Substitutions in a minibinder against a mycobacterial ESAT-6-like protein

The target was an ESAT-6-like protein from Mycobacterium: MVVTSAENDAGGRSLQIIPERVDSLAGEIGAATAQFGNALRGVDDEVRNLLGTGWQGTPGSQFHDAFVEWHNGASKVVSGMTELVEALRTAAQSFHNADQPR

The starting binder was: SEKEKAFKILMNTLKAAKNLILKLAKVDPEKGEKRKKDIEENFKKVVKKLGFDEDKDLLETYEKFIKSFEKEFEKVKKEN

Modelled complex:
Amino acid sequence: MVVTSAENDAGGRSLQIIPERVDSLAGEIGAATAQFGNALRGVDDEVRNLLGTGWQGTPGSQFHDAFVEWHNGASKVVSGMTELVEALRTAAQSFHNADQPR
Amino acid sequence: SEKEKAFKILMNTLKAAKNLILKLAKVDPEKGEKRKKDIEENFKKVVKKLGFDEDKDLLETYEKFIKSFEKEFEKVKKEN
């Protein structure tokens, strides 16, 4: 779809499509970032329940340590993607301003 | 079992990470590949530490997911 149009550009039509594509991708990445962050937050409660009710001792400590390591690495990805979404939104606004008459 | 519950919990987060990485790869395949590597390496440590690779059913589920993720990622790269 949009990529095919950009590949065949012989002139200015690709410029008008690029800001819309960038904005759409920022929206998609933003939603996926929020879903990932929500999944991590939802898992925090499930982990607490599992450790509090069943998985204790050495197996519970191993799970807690593994979860913390995973959660830390995943949280860094969420933070980096939040910054990317902001950059994409800024770029989309710049293309929108340049592409439209005032 | 608690191991199966833990596996399901963690696999759900990995599925969400995959969705994000595939969206990123549409915009920046190089950044997408870096994030995929980071996430997979971090999750692999969890798989080994919790012994998911010692349970044939859990390992098969995990390996099937990783193979599918690789195929999807390569498809997105070809589209860009």
């Amino acid at each position: 779809m949009v990529v095919t149009s950009a590949e065949n550009d012989a002139g200015g039509r690709s410029l008008q499509i690029i800001p819309e594509r960038v904005d759409s991708l920022a929206g998609e990445i933003g939603a996926a970032t929020a879903q990932f962050g929500n999944a991590l937050r939802g898992v925090d409660d499930e982990v607490r329940n599992l450790l509090g009710t069943g998985w204790q001792g050495t197996p519970g400590s191993q799970f807690h340590d593994a979860f913390v390591e995973w959660h830390n690495g995943a949280s860094k990805v969420v933070s980096g993607m939040t910054e990317l979404v902001e950059a994409l939104r800024t770029a989309a606004q710049s293309f929108h301003n340049a592409d439209q008459p005032r | 079992s608690e191991k199966e519950k833990a596996f399901k919990i963690l696999m759900n987060t990995l599925k969400a990470a995959k969705n994000l990485i595939l969206k990123l790869a549409k915009v920046d395949p190089e950044k997408g590949e870096k994030r995929k590597k980071d996430i997979e390496e971090n999750f692999k440590k969890v798989v080994k530490k919790l012994g998911f690779d010692e349970d044939k059913d859990l390992l098969e589920t995990y390996e099937k997911f990783i193979k599918s993720f690789e195929k999807e990622f390569e498809k997105v790269k070809k589209e860009n």

All structures and effects described here were computed, not measured by experiment.

The first mutant, K26E/F43Y, was predicted to disfavor binding relative to the reference, meaning the best design so far, here the starting binder. Binder K26 in helix 1 had grazed target L25 and E28, while F43 in helix 2 lay against target W70. The mutant could not be placed confidently on the target, leaving the cause unclear, and was dropped.

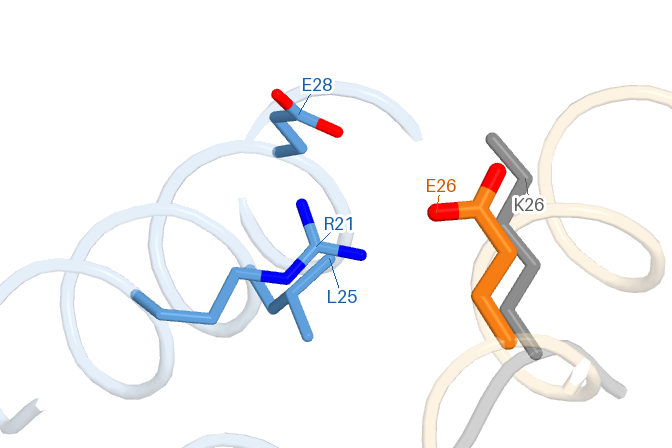
K26E near target R21, L25 and E28, with the old side chain gray, the new one orange and target residues blue. The close-ups each come from a single predicted structure, whose polar contacts are dashed; the description keeps to bonds found in a majority of the models.

Predicted affinity after V27K/I39L was greatly reduced. Binder V27 had sat against target L25, I29 and L88, and binder I39 against target F36, W70, A74 and V77. No reliable bound structure emerged, but a charged lysine would plausibly fit poorly in the first of these hydrophobic patches.

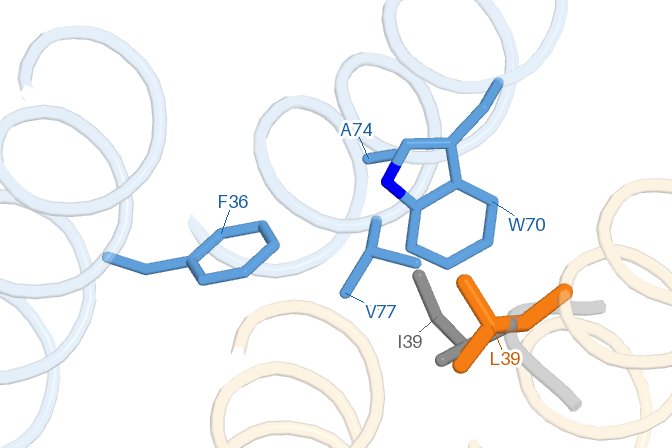
I39L with target F36, W70, A74 and V77.

According to the model, I39F/F43L likely diminished binding severely. Both original helix 2 residues had touched target W70. Moving the aromatic ring one turn along the binder may have spoiled the fit around that tryptophan, although the mutant's placement was too uncertain to tell.

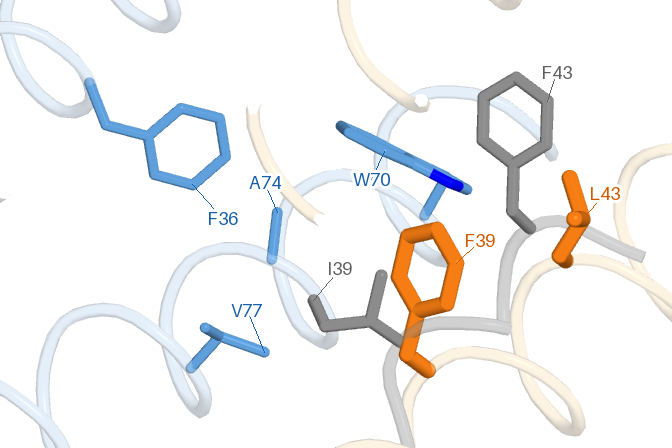
I39F/F43L with target F36, W70, A74 and V77.

Carrying E2P/R35Y, the modelled complex appeared far more stable than the reference. At the start of helix 1, proline kept target W55 but gave up L50 and G54. In helix 2, arginine had touched only target V77, whereas tyrosine also reached M81. An aromatic ring probably suited that nonpolar surface better than a charge, though either substitution could have contributed. This mutant became the reference.

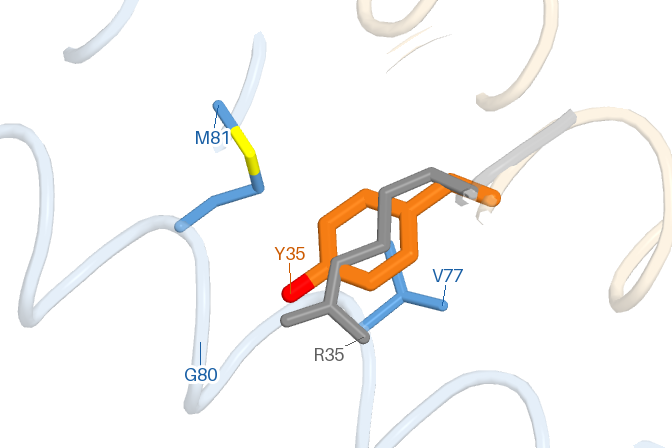
R35Y with target V77, G80 and M81.

A17R/E79P was predicted to render the binder much less potent at binding. Binder A17 had rested on target F36. Arginine extended to target W70 and A74 and hydrogen-bonded to the W70 backbone, but binder I9 and T13 lost contacts, suggesting crowding. Binder position 79 lost only a marginal contact, though proline may have disturbed helix 3.

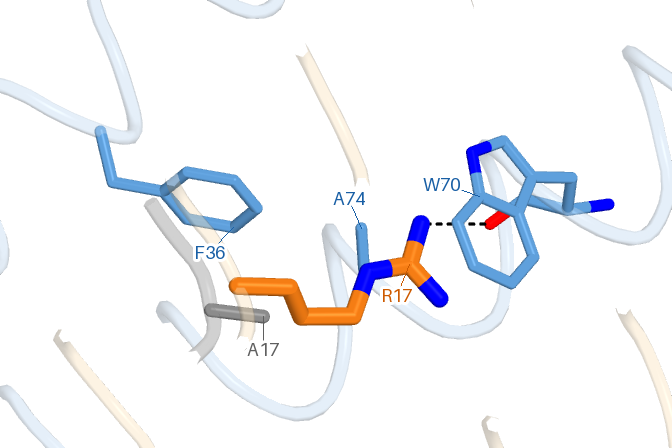
A17R with target F36, W70 and A74.

Applied to the reference, L20I/L24I strongly disfavored binding in the prediction. Binder L20 had spanned target A32, T33, F36 and M81, and isoleucine kept only the last two. Binder position 24 held target M81 and added L84. Isoleucine branches close to the backbone, so it may have lacked the shape needed at position 20.

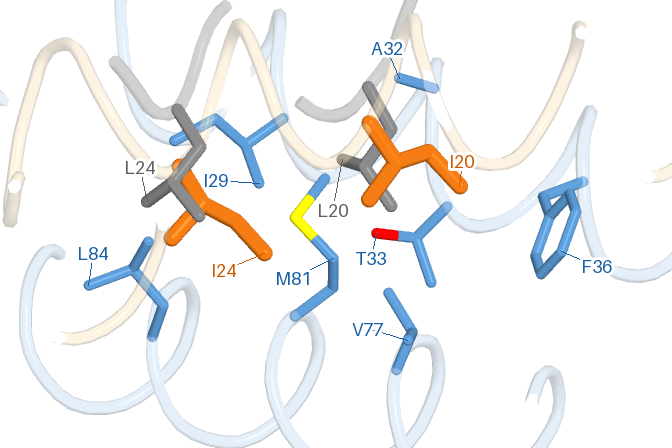
L20I/L24I with target A32, T33, F36, M81 and L84.

Computed affinity improved after A6G/N12K. Binder N12 had hardly reached target A39, whereas lysine formed a salt bridge with target E46. Glycine gave up alanine's packing against target W55 and F63, while binder L10 gained target F67. The new charge pair offered a plausible explanation, but it was not tested alone. Both substitutions were carried forward.

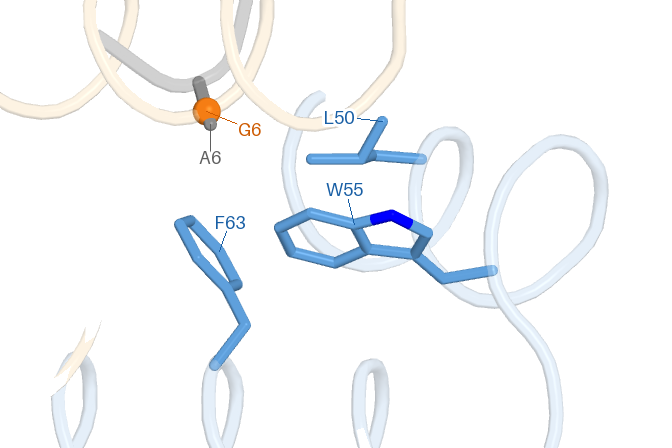
A6G with target L50, W55 and F63.

The model indicated that L20Q/L24Y likely weakened binding greatly. Glutamine kept the leucine's partners and added a hydrogen bond to target T33, while tyrosine reached target L84 as well as M81. These contacts did not explain the loss, though burying polar groups in a largely hydrophobic patch may have cost more than the bond returned.

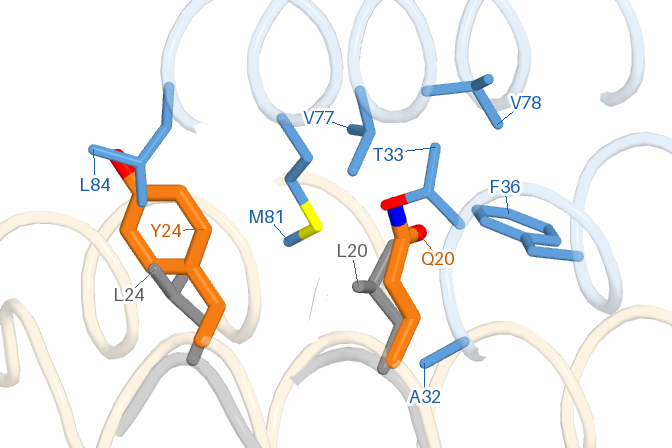
L20Q/L24Y with target A32, T33, F36, M81 and L84.

With P2E/L24V, the predicted complex looked much less stable than the reference. The restored glutamate regained target L50, and valine touched target I29 and L84 in addition to M81. Added contacts again failed to track the outcome. Valine's weak preference for helices, or the loss of proline at the helix start, may have mattered.

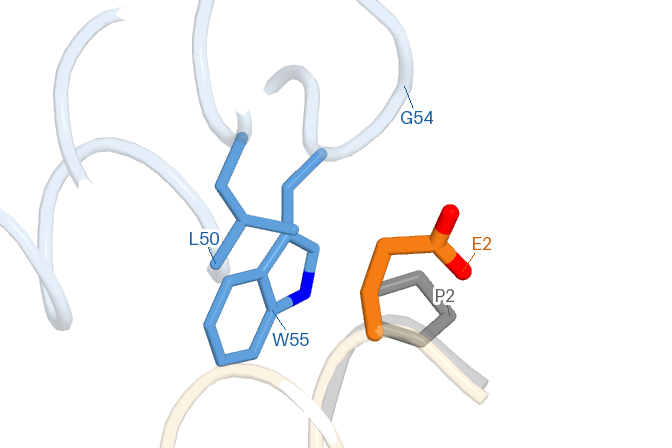
P2E with target L50, G54 and W55.

L10D/L50K was computed to make the binder far less potent at engaging the target. Binder L10 had lain against target F63 and F67, and binder L50 against target Q62, F63 and A66. No dependable complex was obtained, probably because charges replaced the leucines covering an aromatic patch.

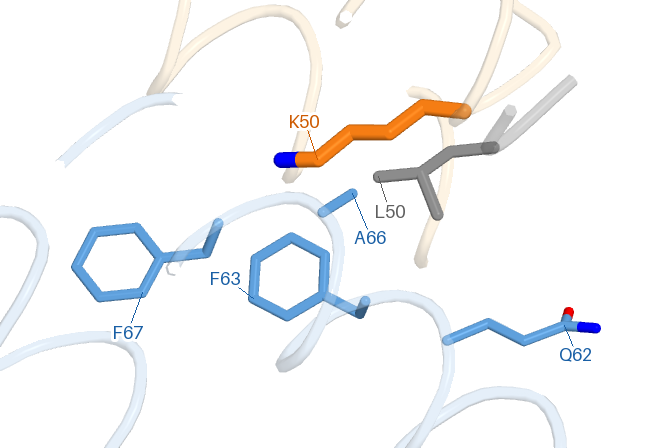
Binder substitution L50K with target Q62, F63, A66 and F67.

I39L/E79K was predicted to be binding-neutral, so the reference stood. Leucine retained target W70 and V77 and added A74, while binder position 79 had no lasting contact before or after. This tolerance pointed to V27K as the likelier problem in V27K/I39L, although the reference had since changed.

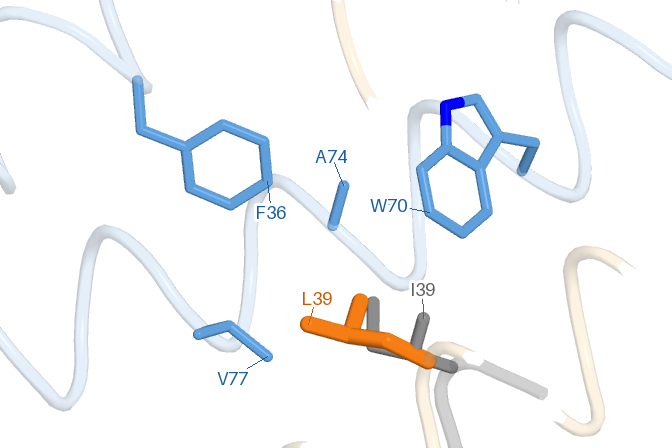
I39L with target F36, W70, A74 and V77.

Expected affinity fell sharply after G6L/T13A. Binder T13 had touched target L40 and V43 and hydrogen-bonded to W70. Alanine, lacking the hydroxyl, merely rested on target A39 and W70. Leucine settled against target L50 and F63, but binder K12 lost its salt bridge. Both the lost polar bonds and the added bulk may have contributed.

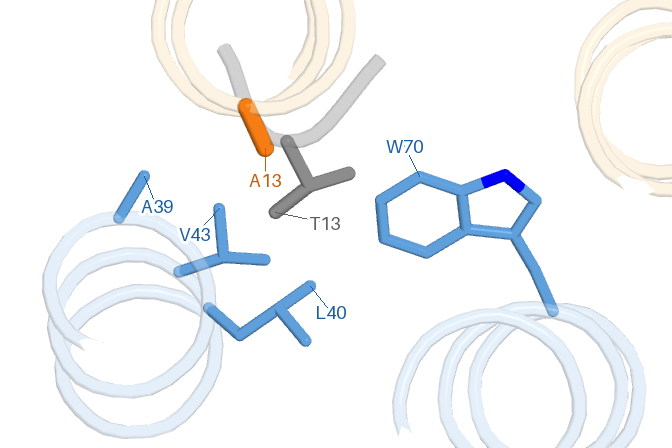
T13A with target A39, L40, V43 and W70.

By the model's account, P2S/K5W likely had no appreciable effect on binding, and it was not kept. Serine held target W55 but lost G54, while tryptophan added target N49 to the lysine's contact with L50. This end of helix 1 seemed to tolerate both substitutions, unless their effects cancelled.

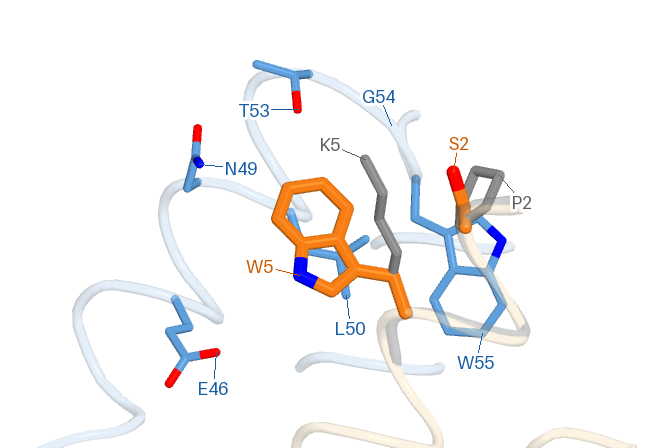
P2S/K5W with target N49, L50, G54 and W55.

Bearing K3A/I9V, the computed complex appeared far less stable than the reference. Binder position 3 still met target W55, and position 9 still met target V43 and E46. The unchanged partners offered no explanation, although both shorter side chains presumably covered less surface.

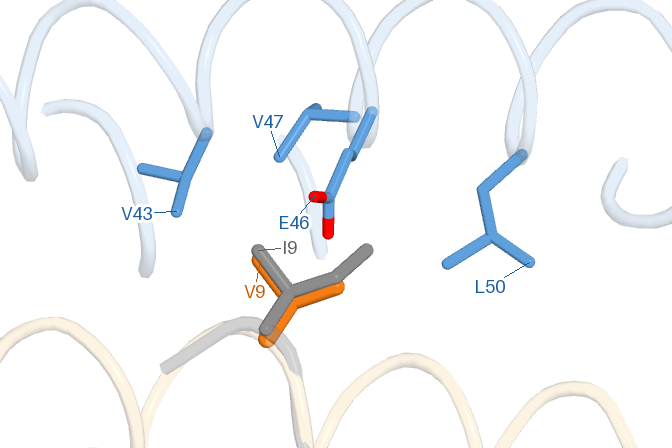
I9V with target V43, E46, V47 and L50.

L24M/V46R was expected to leave the binder much less potent at binding. Binder V46 had touched target A66, and arginine added target W70 and a salt bridge to E69. Methionine kept target M81 and added L84. The cost of ordering these flexible side chains may have outweighed the gains. Every replacement of binder L24 had accompanied a large loss, though always beside another substitution.

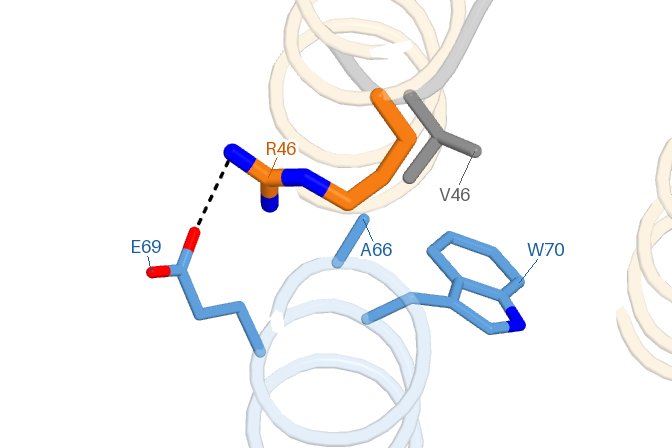
V46R with target A66, E69 and W70.

Introduced into the reference, A16P/V27L favored binding in the model. Leucine kept target L25 and I29 and reached L88, which valine no longer touched in the reference. Proline kept target F36 and added A39, and was accommodated despite its tendency to bend helices. Fuller hydrophobic packing at either site could have explained the gain. This mutant became the reference.

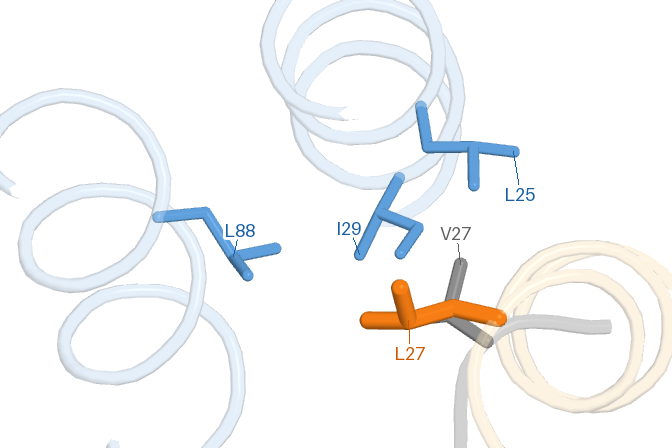
V27L with target L25, I29 and L88.

Modelled affinity after P16V/N42S was greatly reduced. Valine kept target F36 and A39 and added Q35, while serine, like asparagine, touched target W70. Elsewhere some contacts formed, but binder L14 lost target W70 and binder K23 lost target I29. Helix 1 may have shifted, though the contacts did not settle the cause.

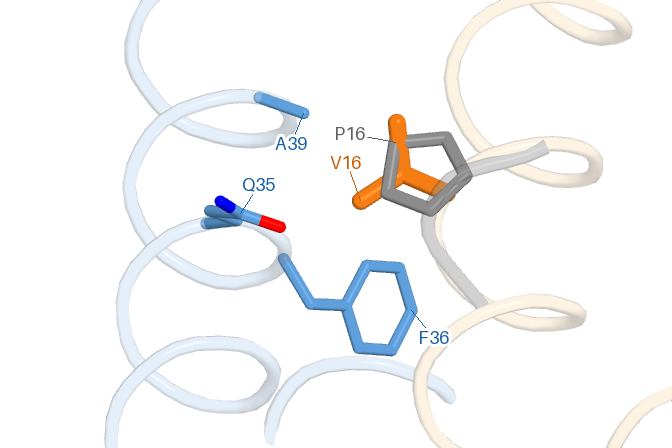
P16V with target Q35, F36 and A39.

The model suggested that I39V/N80H likely left binding unchanged, and the reference was retained. The smaller valine kept target W70 but lost F36 and V77. At the binder's C-terminus, histidine lost only a glancing contact with target R21. Binder position 39 thus seemed to accept several aliphatic side chains.

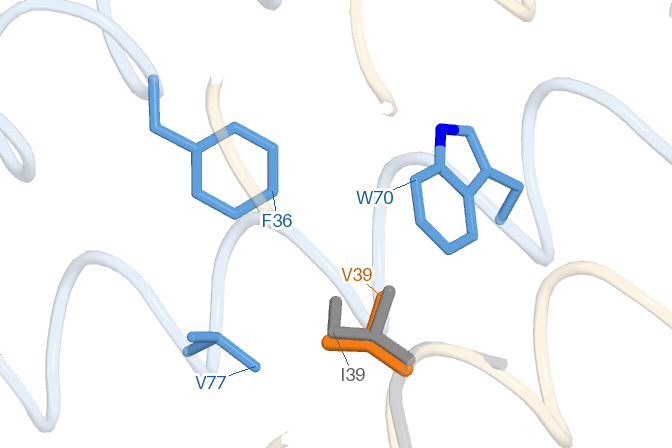
I39V with target F36, W70 and V77.

The best design overall carried E2P/A6G/N12K/A16P/V27L/R35Y and was predicted to bind far better than the start: SPKEKGFKILMKTLKPAKNLILKLAKLDPEKGEKYKKDIEENFKKVVKKLGFDEDKDLLETYEKFIKSFEKEFEKVKKEN

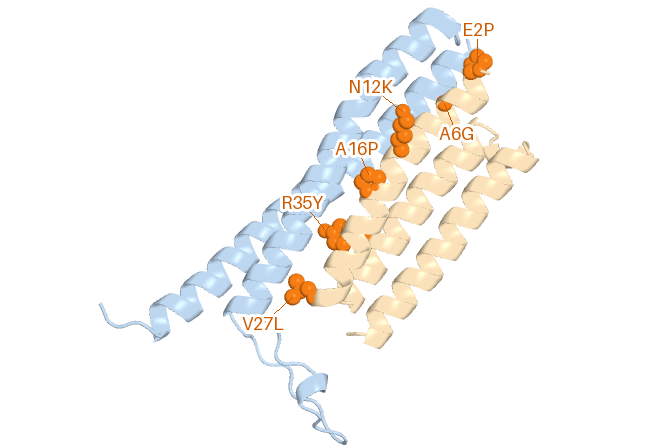
The whole final complex, with the target pale blue, the binder pale orange and side chains that differ from the start as orange spheres.

For this target, the predictions favored a mostly hydrophobic face spread over two binder helices. Binder L10 and L50 covered target F63, binder I9 lay on target V43, binder L20, L24 and Y35 surrounded target M81, and binder L27 filled the patch at target L25, I29 and L88. Compact binder residues P16 and A17 faced target F36. Target W70 was met by binder F43, an aliphatic residue at position 39 and a hydrogen bond from T13. Charge appeared suited to the flanks, where binder K12 paired with target E46, binder K23 and K26 with target E28, and binder K49 with target E69.

Because substitutions came in pairs, individual preferences remained inferences. With that caution, the predictions argued against charges at binder positions 10, 27 and 50, bulk at 6, 17 and 46, shorter side chains at 3, 9 and 13, and replacing L20 or L24, even where a substitution added contacts.